# An antibody Fv against the phage phi105 immunity repressor

The target is the immunity repressor protein of Bacillus phage phi105: MTVGQRIKAIRKERKLTQVQLAEKANLSRSYLADIERDRYNPSLSTLEAVAGALGIQVSAIVGEETLIKEEQAEYNSKEEKDIAKRMEEIRKDLEKSDGLSFSGEPMSQEAVESLMEAMEHIVRQTQRINKKYTPKKYRNDDQE

The starting binder is an antibody Fv: VH: QITLKESGPTLVKPTQTLTLTCTVSGFSLTDDMIHWIRQPPGKALEWLGVIWDDGPTAYNAAFMSRLTITKDNSKNQVVLTMNNMDPVDTATYYCAREPSSYASFDYWGQGTLVTVSS VL: DIQMTQSPSSLSASVGDRVTITCKASQDINNYLAWYQQKPGKAPKLLIYDASNRATGVPDRFSGSGYGTDFTFTISSLQPEDIATYFCQQINSLPPTFGQGTKLEIK

The predicted pose of the binder on its target:
Amino acid sequence: MTVGQRIKAIRKERKLTQVQLAEKANLSRSYLADIERDRYNPSLSTLEAVAGALGIQVSAIVGEETLIKEEQAEYNSKEEKDIAKRMEEIRKDLEKSDGLSFSGEPMSQEAVESLMEAMEHIVRQTQRINKKYTPKKYRNDDQE
Amino acid sequence: QITLKESGPTLVKPTQTLTLTCTVSGFSLTDDMIHWIRQPPGKALEWLGVIWDDGPTAYNAAFMSRLTITKDNSKNQVVLTMNNMDPVDTATYYCAREPSSYASFDYWGQGTLVTVSS
Amino acid sequence: DIQMTQSPSSLSASVGDRVTITCKASQDINNYLAWYQQKPGKAPKLLIYDASNRATGVPDRFSGSGYGTDFTFTISSLQPEDIATYFCQQINSLPPTFGQGTKLEIK
């Protein structure tokens, strides 16, 4: 059974309407309806809210392996956003032209872009090496 | 009647951030969902993301690190922000409504052509 | 991502002809399929939702059918104002995906 099918089955067992469950979970009916039909994979926090409203643990809606994947994917999403933010900050510093020079000359736009690409690869590799929980999976719920 | 209208810059340089505003009328953003879709010249439509009536968002995985969708229900505005624009992002950008009652994009804005070039 | 494949890519027909366009999904999408009309320089216009339901104000000559992976859109009697590109869209799953379109011309 899918996540959405399990939510729907438990909701019906509890004799709740979509409106009633959505209100208890602090969601719109439309959003809950989309979850129940498996239109997309909602975030773990959304699934926890639904489980709480149903009086069950989130593991009853998802498998244990799914919970591990979602926790790693959420961590990876924060890491990706942190990398993007850091790269943008570095790019702004380099564009000041008085912050860095190469061989005593201001860097061209092409040189700055090349450096940014190389730096991004280095940062990503360093992060992969340093991870103790090195996730191999990509986040689906980053689309929240 | 129901209308949507996209507004924002039509020319953007590579690496810049695009900000587009969808202004809606004839319905409430608290009742229906708003999607962003783009169409590169001569190519198929490509979905970017959605914001639900109660505020959650989802994005196309191909763009999700560059996209943010927000809204202000009191101003009837939905805002798309897309970072690090590239010439391949040149397209007509649309916002569209999905009603809560059935799954379709029943009303679309007129679209705005965004050109990304140096 | 669910791929939508339309056939044909272009079509030429006379006023009064019956026109048929097909759309195939790479996965089962139940009946979560819409058909749109797009005229040059204009936004898409919804014609059919849930595979077979006409949107408000859409003439009776437009119809749709299908379930699962294979869908058909029909114009029963082509009119001059029907010159447009027509495309299907699945909204069963995110990302919603679109067919490449069928350009319809009138002889």

Binder residues carry the prefix HC (heavy chain) or LC (light chain), and residues without a prefix belong to the target. Numbering is sequential along each chain and follows no antibody scheme.

The site combines helical residues R29, S30, Y31, D34 and R37 with loop residues N26, L27, S28, D38, R39 and Y40. At the start, CDR-H2 lies against S28, Y31, D34 and Y40. CDR-H3 reaches R29 and forms a salt bridge from HC E98 to R39, while the light chain meets R37, R39 and Y40.

All structures and binding outcomes here are predicted, not measured. Each variant is built on the running best and compared with it.

## CDR-H2 and the light chain around R37

Binding is evaluated for HC D54I + LC I91L, which is predicted to help. HC D54 packs against S28 and hydrogen bonds to its side chain and backbone. Isoleucine gives up those bonds and, in a shifted pose, lies across L27, S28 and Y31. LC 91 bonds to R37 through its backbone with either residue. A branched hydrocarbon plausibly suits the leucine and tyrosine surface, although this pair does not separate the two mutations. Both are carried forward.

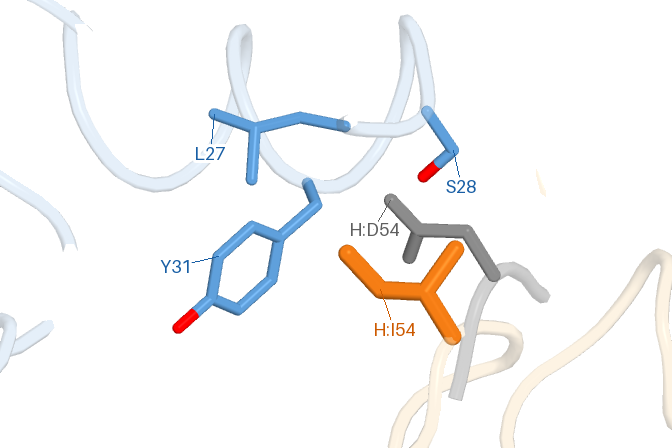
HC D54I beside L27, S28 and Y31, with the old side chain gray, the new one orange and target residues blue. The close-ups each come from a single predicted structure, whose polar contacts are dashed; some don't hold up in repeat predictions, and the text doesn't count them.

In the LC Y32T variant, the binder's predicted hold on the target is far weaker. The CDR-L1 tyrosine rests against R37, whereas threonine makes no lasting contact. The backbone bonds from LC L91 and LC N92 to R37 also disappear, and CDR-L3 rearranges around R39. An aromatic ring offers arginine a broad face, so the tyrosine probably positions R37 for its other partners. LC Y32 stays.

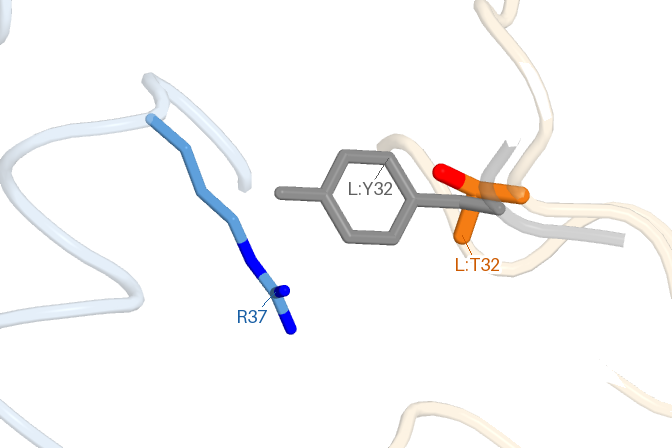
LC Y32T shown with target R37.

From what the model says, LC L91D likely has little effect on binding. The bond to R37 survives, as is reasonable for a backbone interaction. Elsewhere, HC M33 gains packing with S30 and HC P56 with E144, but HC D53 loses a hydrogen bond to S30 and HC E98 approaches the similarly charged D34. These changes may offset one another. The running best keeps leucine.

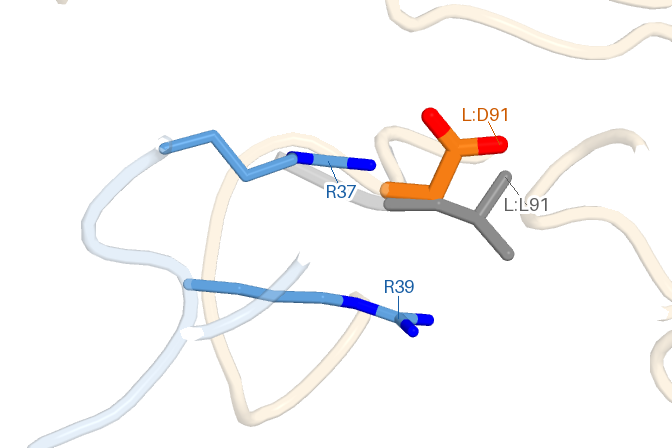
LC L91D shown with target R37 and R39.

The HC I54Q variant is predicted to bind much less strongly. Glutamine still touches L27, S28 and Y31, and even restores hydrogen bonding to S28. However, Y40 now meets HC T57 and HC A58, while LC L94 loses its packing with Y40 and its backbone bond to R39. The cost may come from that rearrangement, or from stripping water off an amide where a hydrocarbon fits. Added hydrogen bonds need not improve an interface, and isoleucine stays.

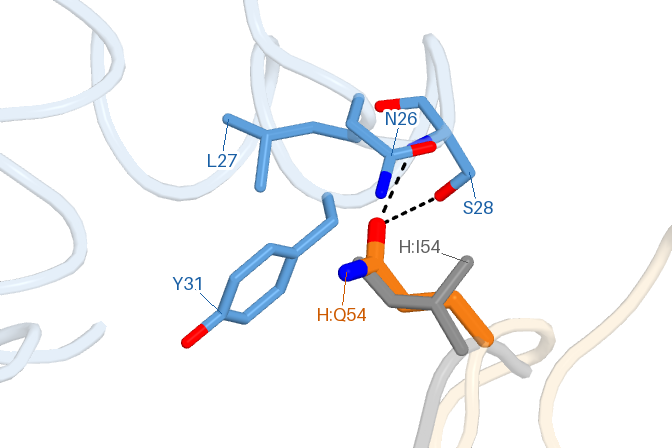
HC I54Q shown with target N26, L27, S28 and Y31.

If HC I54E + HC S100G is made, the binder is expected to bind the target far worse. In the running best, HC I54 covers L27, S28 and Y31, and the HC S100 backbone bonds to R29. The variant cannot be placed reliably, so its contacts cannot be interpreted. A charge on the nonpolar patch and a more flexible CDR-H3 are both possible causes. Neither mutation is kept.

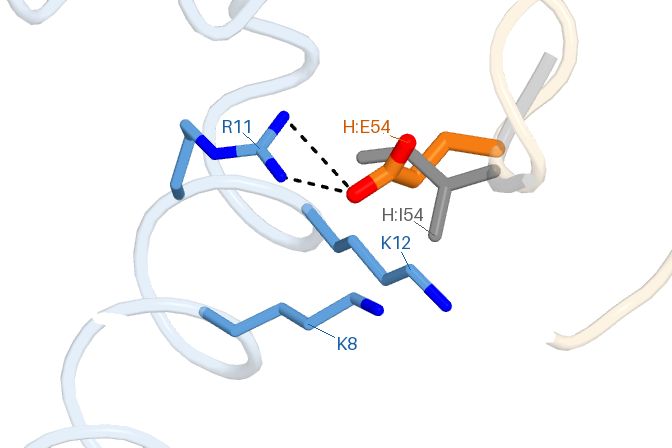
HC I54E with target K8, R11 and K12, the old binder overlaid on the new pose.

## Side chains around R37 and R39

Evaluating LC N92L gives a predicted loss of binding. Asparagine and leucine make the same backbone hydrogen bond to R37, so the contacts do not explain the difference. The running best retains asparagine.

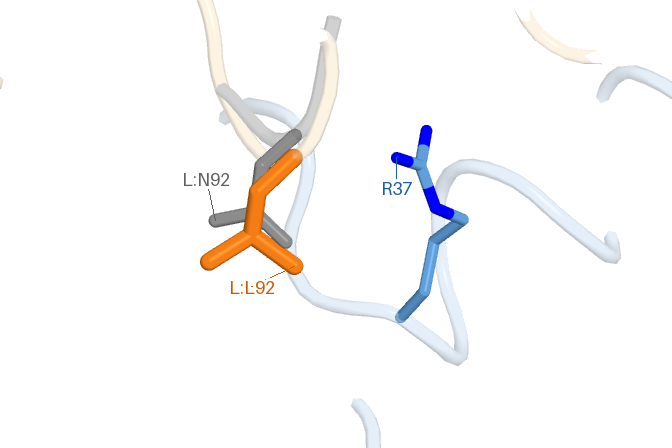
LC N92L shown with target R37.

In the HC H35W variant, the modelled hold on the target is much weaker. This CDR-H1 histidine only grazes R39, yet with tryptophan no dependable binding pose emerges. The position usually lies near the junction of the two variable domains, where a larger ring could crowd the floor of the binding site. Little target contact does not imply spare room, and histidine stays.

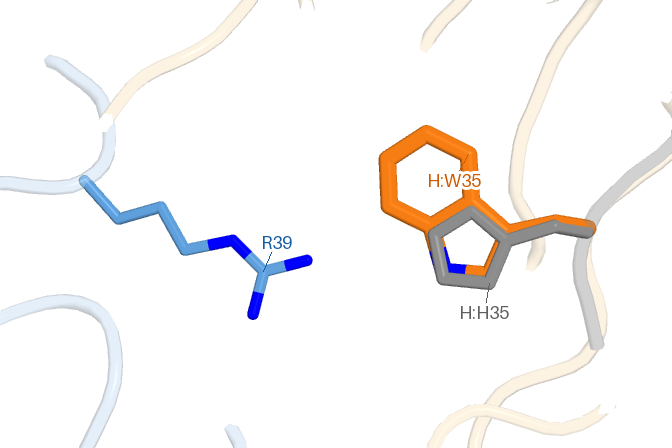
HC H35W with target R39, the old binder overlaid on the new pose.

According to the model, LC L91W likely diminishes binding greatly. Leucine supplies a backbone bond to R37, while the tryptophan variant has no well-defined placement on the target. Since aspartate is tolerated here, excess bulk is a likelier explanation than a specific need for leucine. The mutation is dropped.

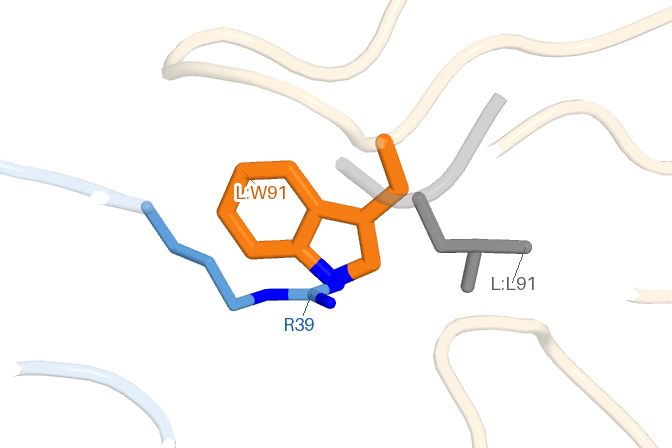
LC L91W shown with target R39.

The HC A103S variant is predicted to bind more strongly. Alanine in this CDR-H3 position hardly reaches R37, but serine hydrogen bonds to it. The pose shifts, and LC N92 loses its backbone bond to the same arginine. The exchange appears worthwhile, perhaps because a hydroxyl gives R37 a partner while adding very little volume. HC S103 joins the running best.

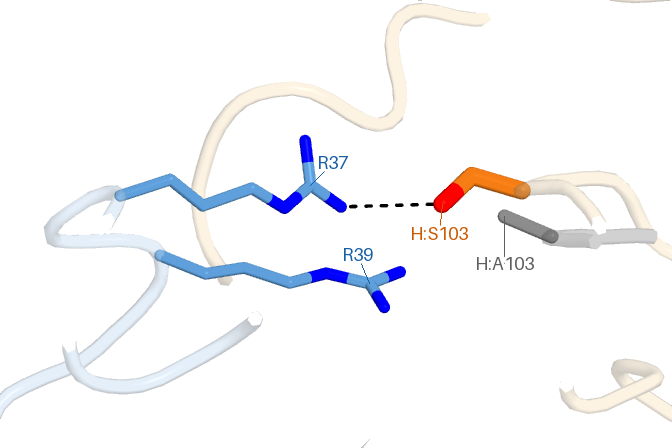
HC A103S shown with target R37 and R39.

If LC N92L is made on this new background, the binder is expected to bind about equally well. LC N92 now only brushes R37 and R39, and leucine recovers the backbone bond to R37. The pose moves, bringing HC Y59 and HC M64 against H121, outside the main site. These gains may balance whatever made leucine costly earlier, a reminder that a mutation's effect depends on its background. It is not adopted.

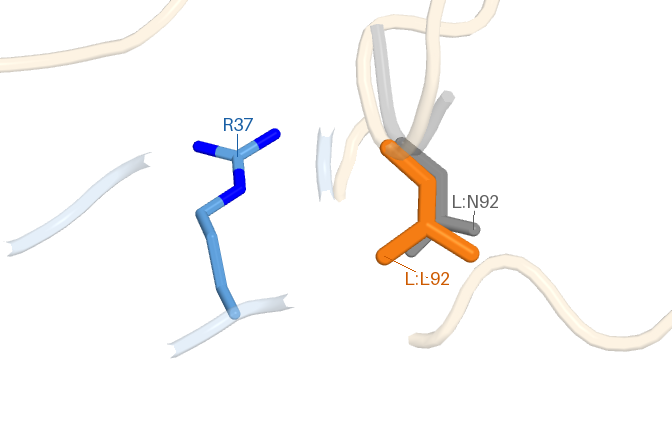
LC N92L with target R37, the old binder superimposed on the new pose.

Binding is evaluated for LC S93Q, which helps slightly in the prediction. Serine and glutamine both make only glancing contact with D38 and R39. The pose shifts, but no new interaction accounts for the small gain. LC Q93 is carried forward.

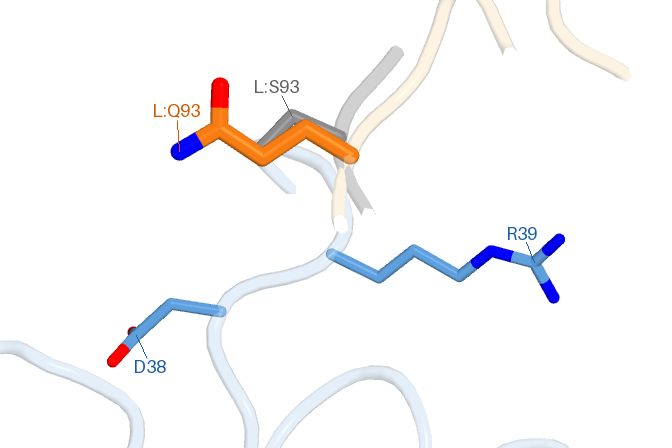
LC S93Q shown with target D38 and R39.

## The heavy chain along the helix

In the HC W52Y variant, the binder's computed hold is weaker. Tryptophan packs against Y31 and Y40 and donates a hydrogen bond to D34. Tyrosine does the same, and LC L91 gains a backbone bond to R39, so the contacts alone do not explain the loss. The larger indole may fill the space by the target tyrosines more completely. Tryptophan stays.

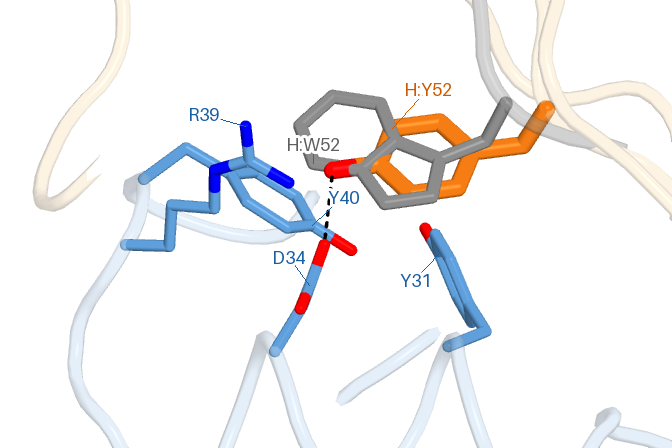
HC W52Y shown with target Y31, D34, R39 and Y40.

From what the model says, HC S100G + LC N92L likely diminishes binding. Glycine preserves the backbone bond to R29, and LC L92 makes one to R37, which the asparagine only skims. However, HC S103 loses its bond to R37 and HC I54 lifts off S28. Glycine may loosen CDR-H3, but LC N92L alone has been either costly or neutral, so the blame cannot be assigned. Neither is retained.

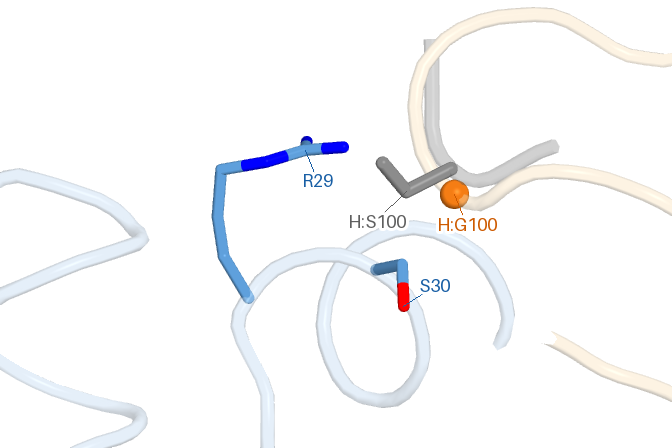
HC S100G shown with target R29 and S30.

## CDR-L3 and the stretch from R37 to Y40

The LC P96N variant is expected to bind more strongly. Proline has no persistent contact with the target, whereas asparagine hydrogen bonds to R39. An amide oxygen can accept a bond from arginine, which a proline ring cannot do. This likely adds to the polar surroundings that HC E98 already provides for R39. LC N96 enters the running best.

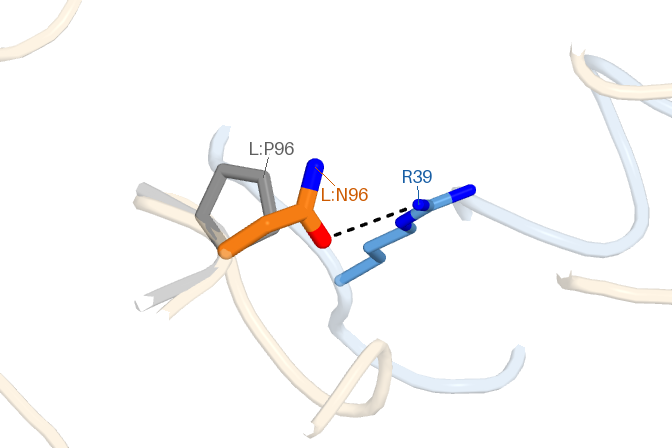
LC P96N shown with target R39.

If LC L94D is made, the binder is predicted to bind far worse. Aspartate keeps the backbone-to-backbone bond with R39 but loses leucine's packing against R39 and Y40. The bond from LC N96 to R39 also goes, and Y40 meets HC T57 and HC A58, as it does with HC I54Q. An acid beside an arginine looks attractive, yet this position seems to need nonpolar surface. Leucine stays.

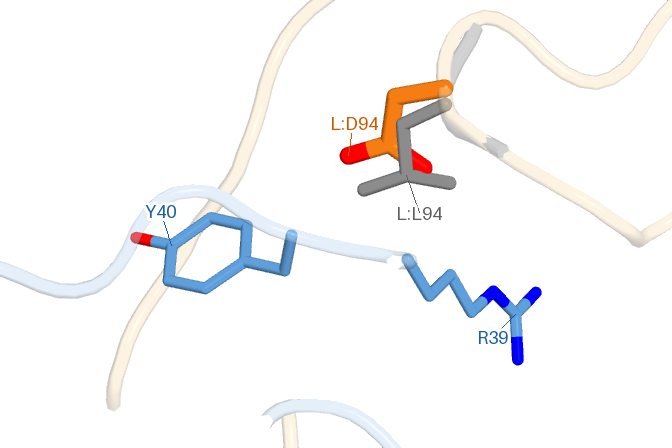
LC L94D shown with target R39 and Y40.

Evaluating HC S103Y + LC L91Y gives a large predicted loss of binding. HC Y103 forfeits the serine's bond to R37 and finds no stable contact, while LC Y91 keeps the backbone bond. HC M33 and HC W52 gain packing on the helix, but the bonds from HC D53 to S30 and LC N96 to R39 break, and HC E98 nears the negative D34. Either ring, or both, may crowd the space around the arginines. The pair is dropped.

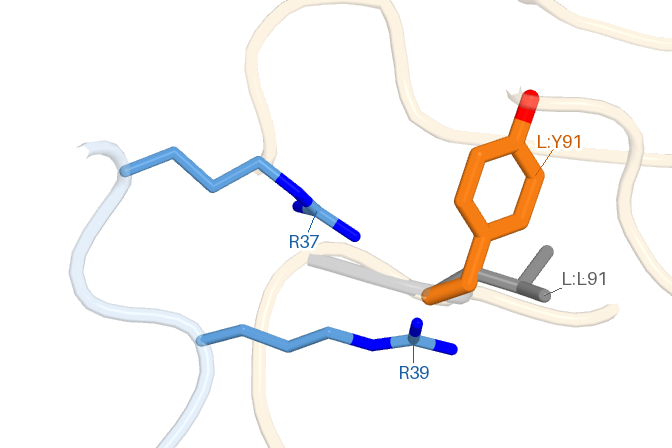
LC L91Y with target R37 and R39, the old binder overlaid on the new pose.

## CDR-H2 around S28 and Y31

In the HC W52Q variant, the predicted hold on the target is far weaker. Tryptophan engages Y31, Y40 and D34, but with glutamine the model settles on no trustworthy complex. Glutamine can donate a hydrogen bond yet has no aromatic face. Together with the milder loss for tyrosine, this suggests that ring surface is what matters most here. HC W52 stays.

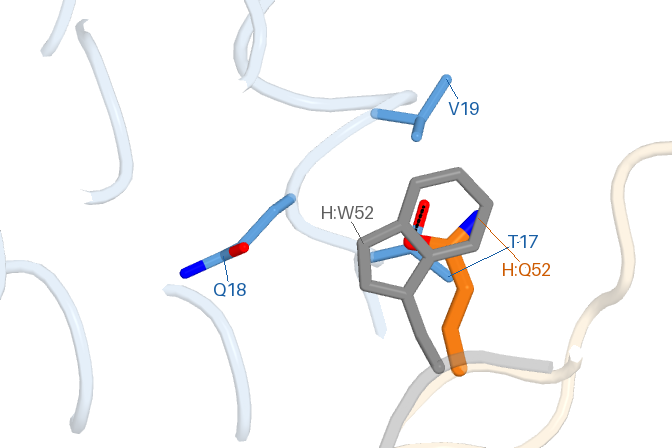
HC W52Q with target T17, Q18 and V19, the old binder overlaid on the new pose.

The model indicates that HC D53Q + HC S100Y likely diminishes binding. Glutamine keeps the aspartate's hydrogen bonds to S28 and S30 and adds packing with S28, while tyrosine keeps the backbone bond to R29. HC W52 gains contact with S30 and D34, and HC A58 with Y40, but HC I54 loses S28 and Y31. That loss may outweigh the gains, though neither mutation is tested alone. The running best is unchanged.

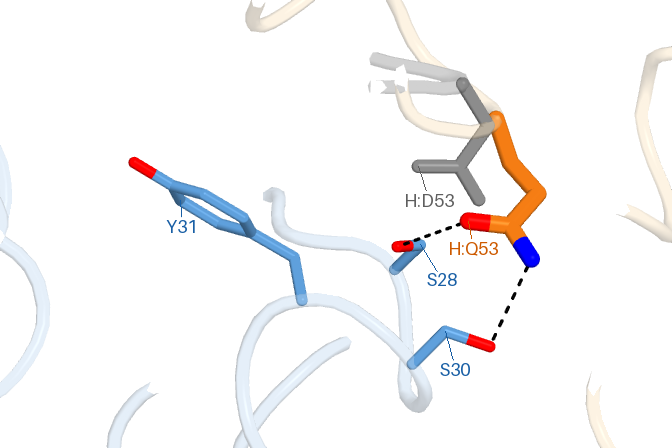
HC D53Q shown with target S28, S30 and Y31.

## The whole interface

The best design overall carries HC D54I + HC A103S + LC I91L + LC S93Q + LC P96N. It is predicted to bind far better than the start, and its interface is modelled with confidence.

Its sequence is: VH: QITLKESGPTLVKPTQTLTLTCTVSGFSLTDDMIHWIRQPPGKALEWLGVIWDIGPTAYNAAFMSRLTITKDNSKNQVVLTMNNMDPVDTATYYCAREPSSYSSFDYWGQGTLVTVSS VL: DIQMTQSPSSLSASVGDRVTITCKASQDINNYLAWYQQKPGKAPKLLIYDASNRATGVPDRFSGSGYGTDFTFTISSLQPEDIATYFCQQLNQLPNTFGQGTKLEIK

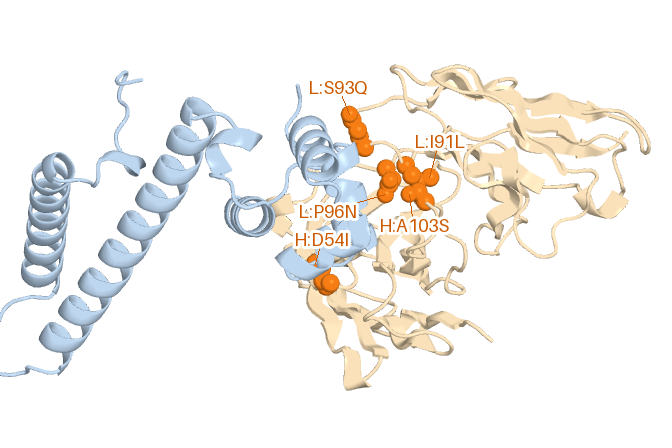
The final complex, with the target pale blue, the binder pale orange and side chains that differ from the start as orange spheres.

The predictions favor nonpolar and aromatic packing at key positions: tryptophan at HC 52 against Y31 and Y40, isoleucine at HC 54 across L27, S28 and Y31, leucine at LC 94 against R39 and Y40, and tyrosine at LC 32 against R37. HC P56 adds to the cover over Y31.

Around this packing, they favor compact polar partners for the arginines, with serine at HC 103 for R37 and asparagine at LC 96 for R39. The HC E98 salt bridge to R39 and the HC D53 bonds to S28 and S30 are also present, though no variant isolates their worth. HC S100, LC L91 and LC N92 bond through their backbones in the final model, but that does not make their side chains freely replaceable. Glutamine at LC 93 is only slightly preferred.

The changes to avoid, by these predictions, are polar or acidic residues at HC 54 and LC 94, smaller side chains at HC 52 and LC 32, and bulky rings at HC 35, LC 91 and possibly HC 103. A new hydrogen bond is most likely to help when it leaves the existing packing intact.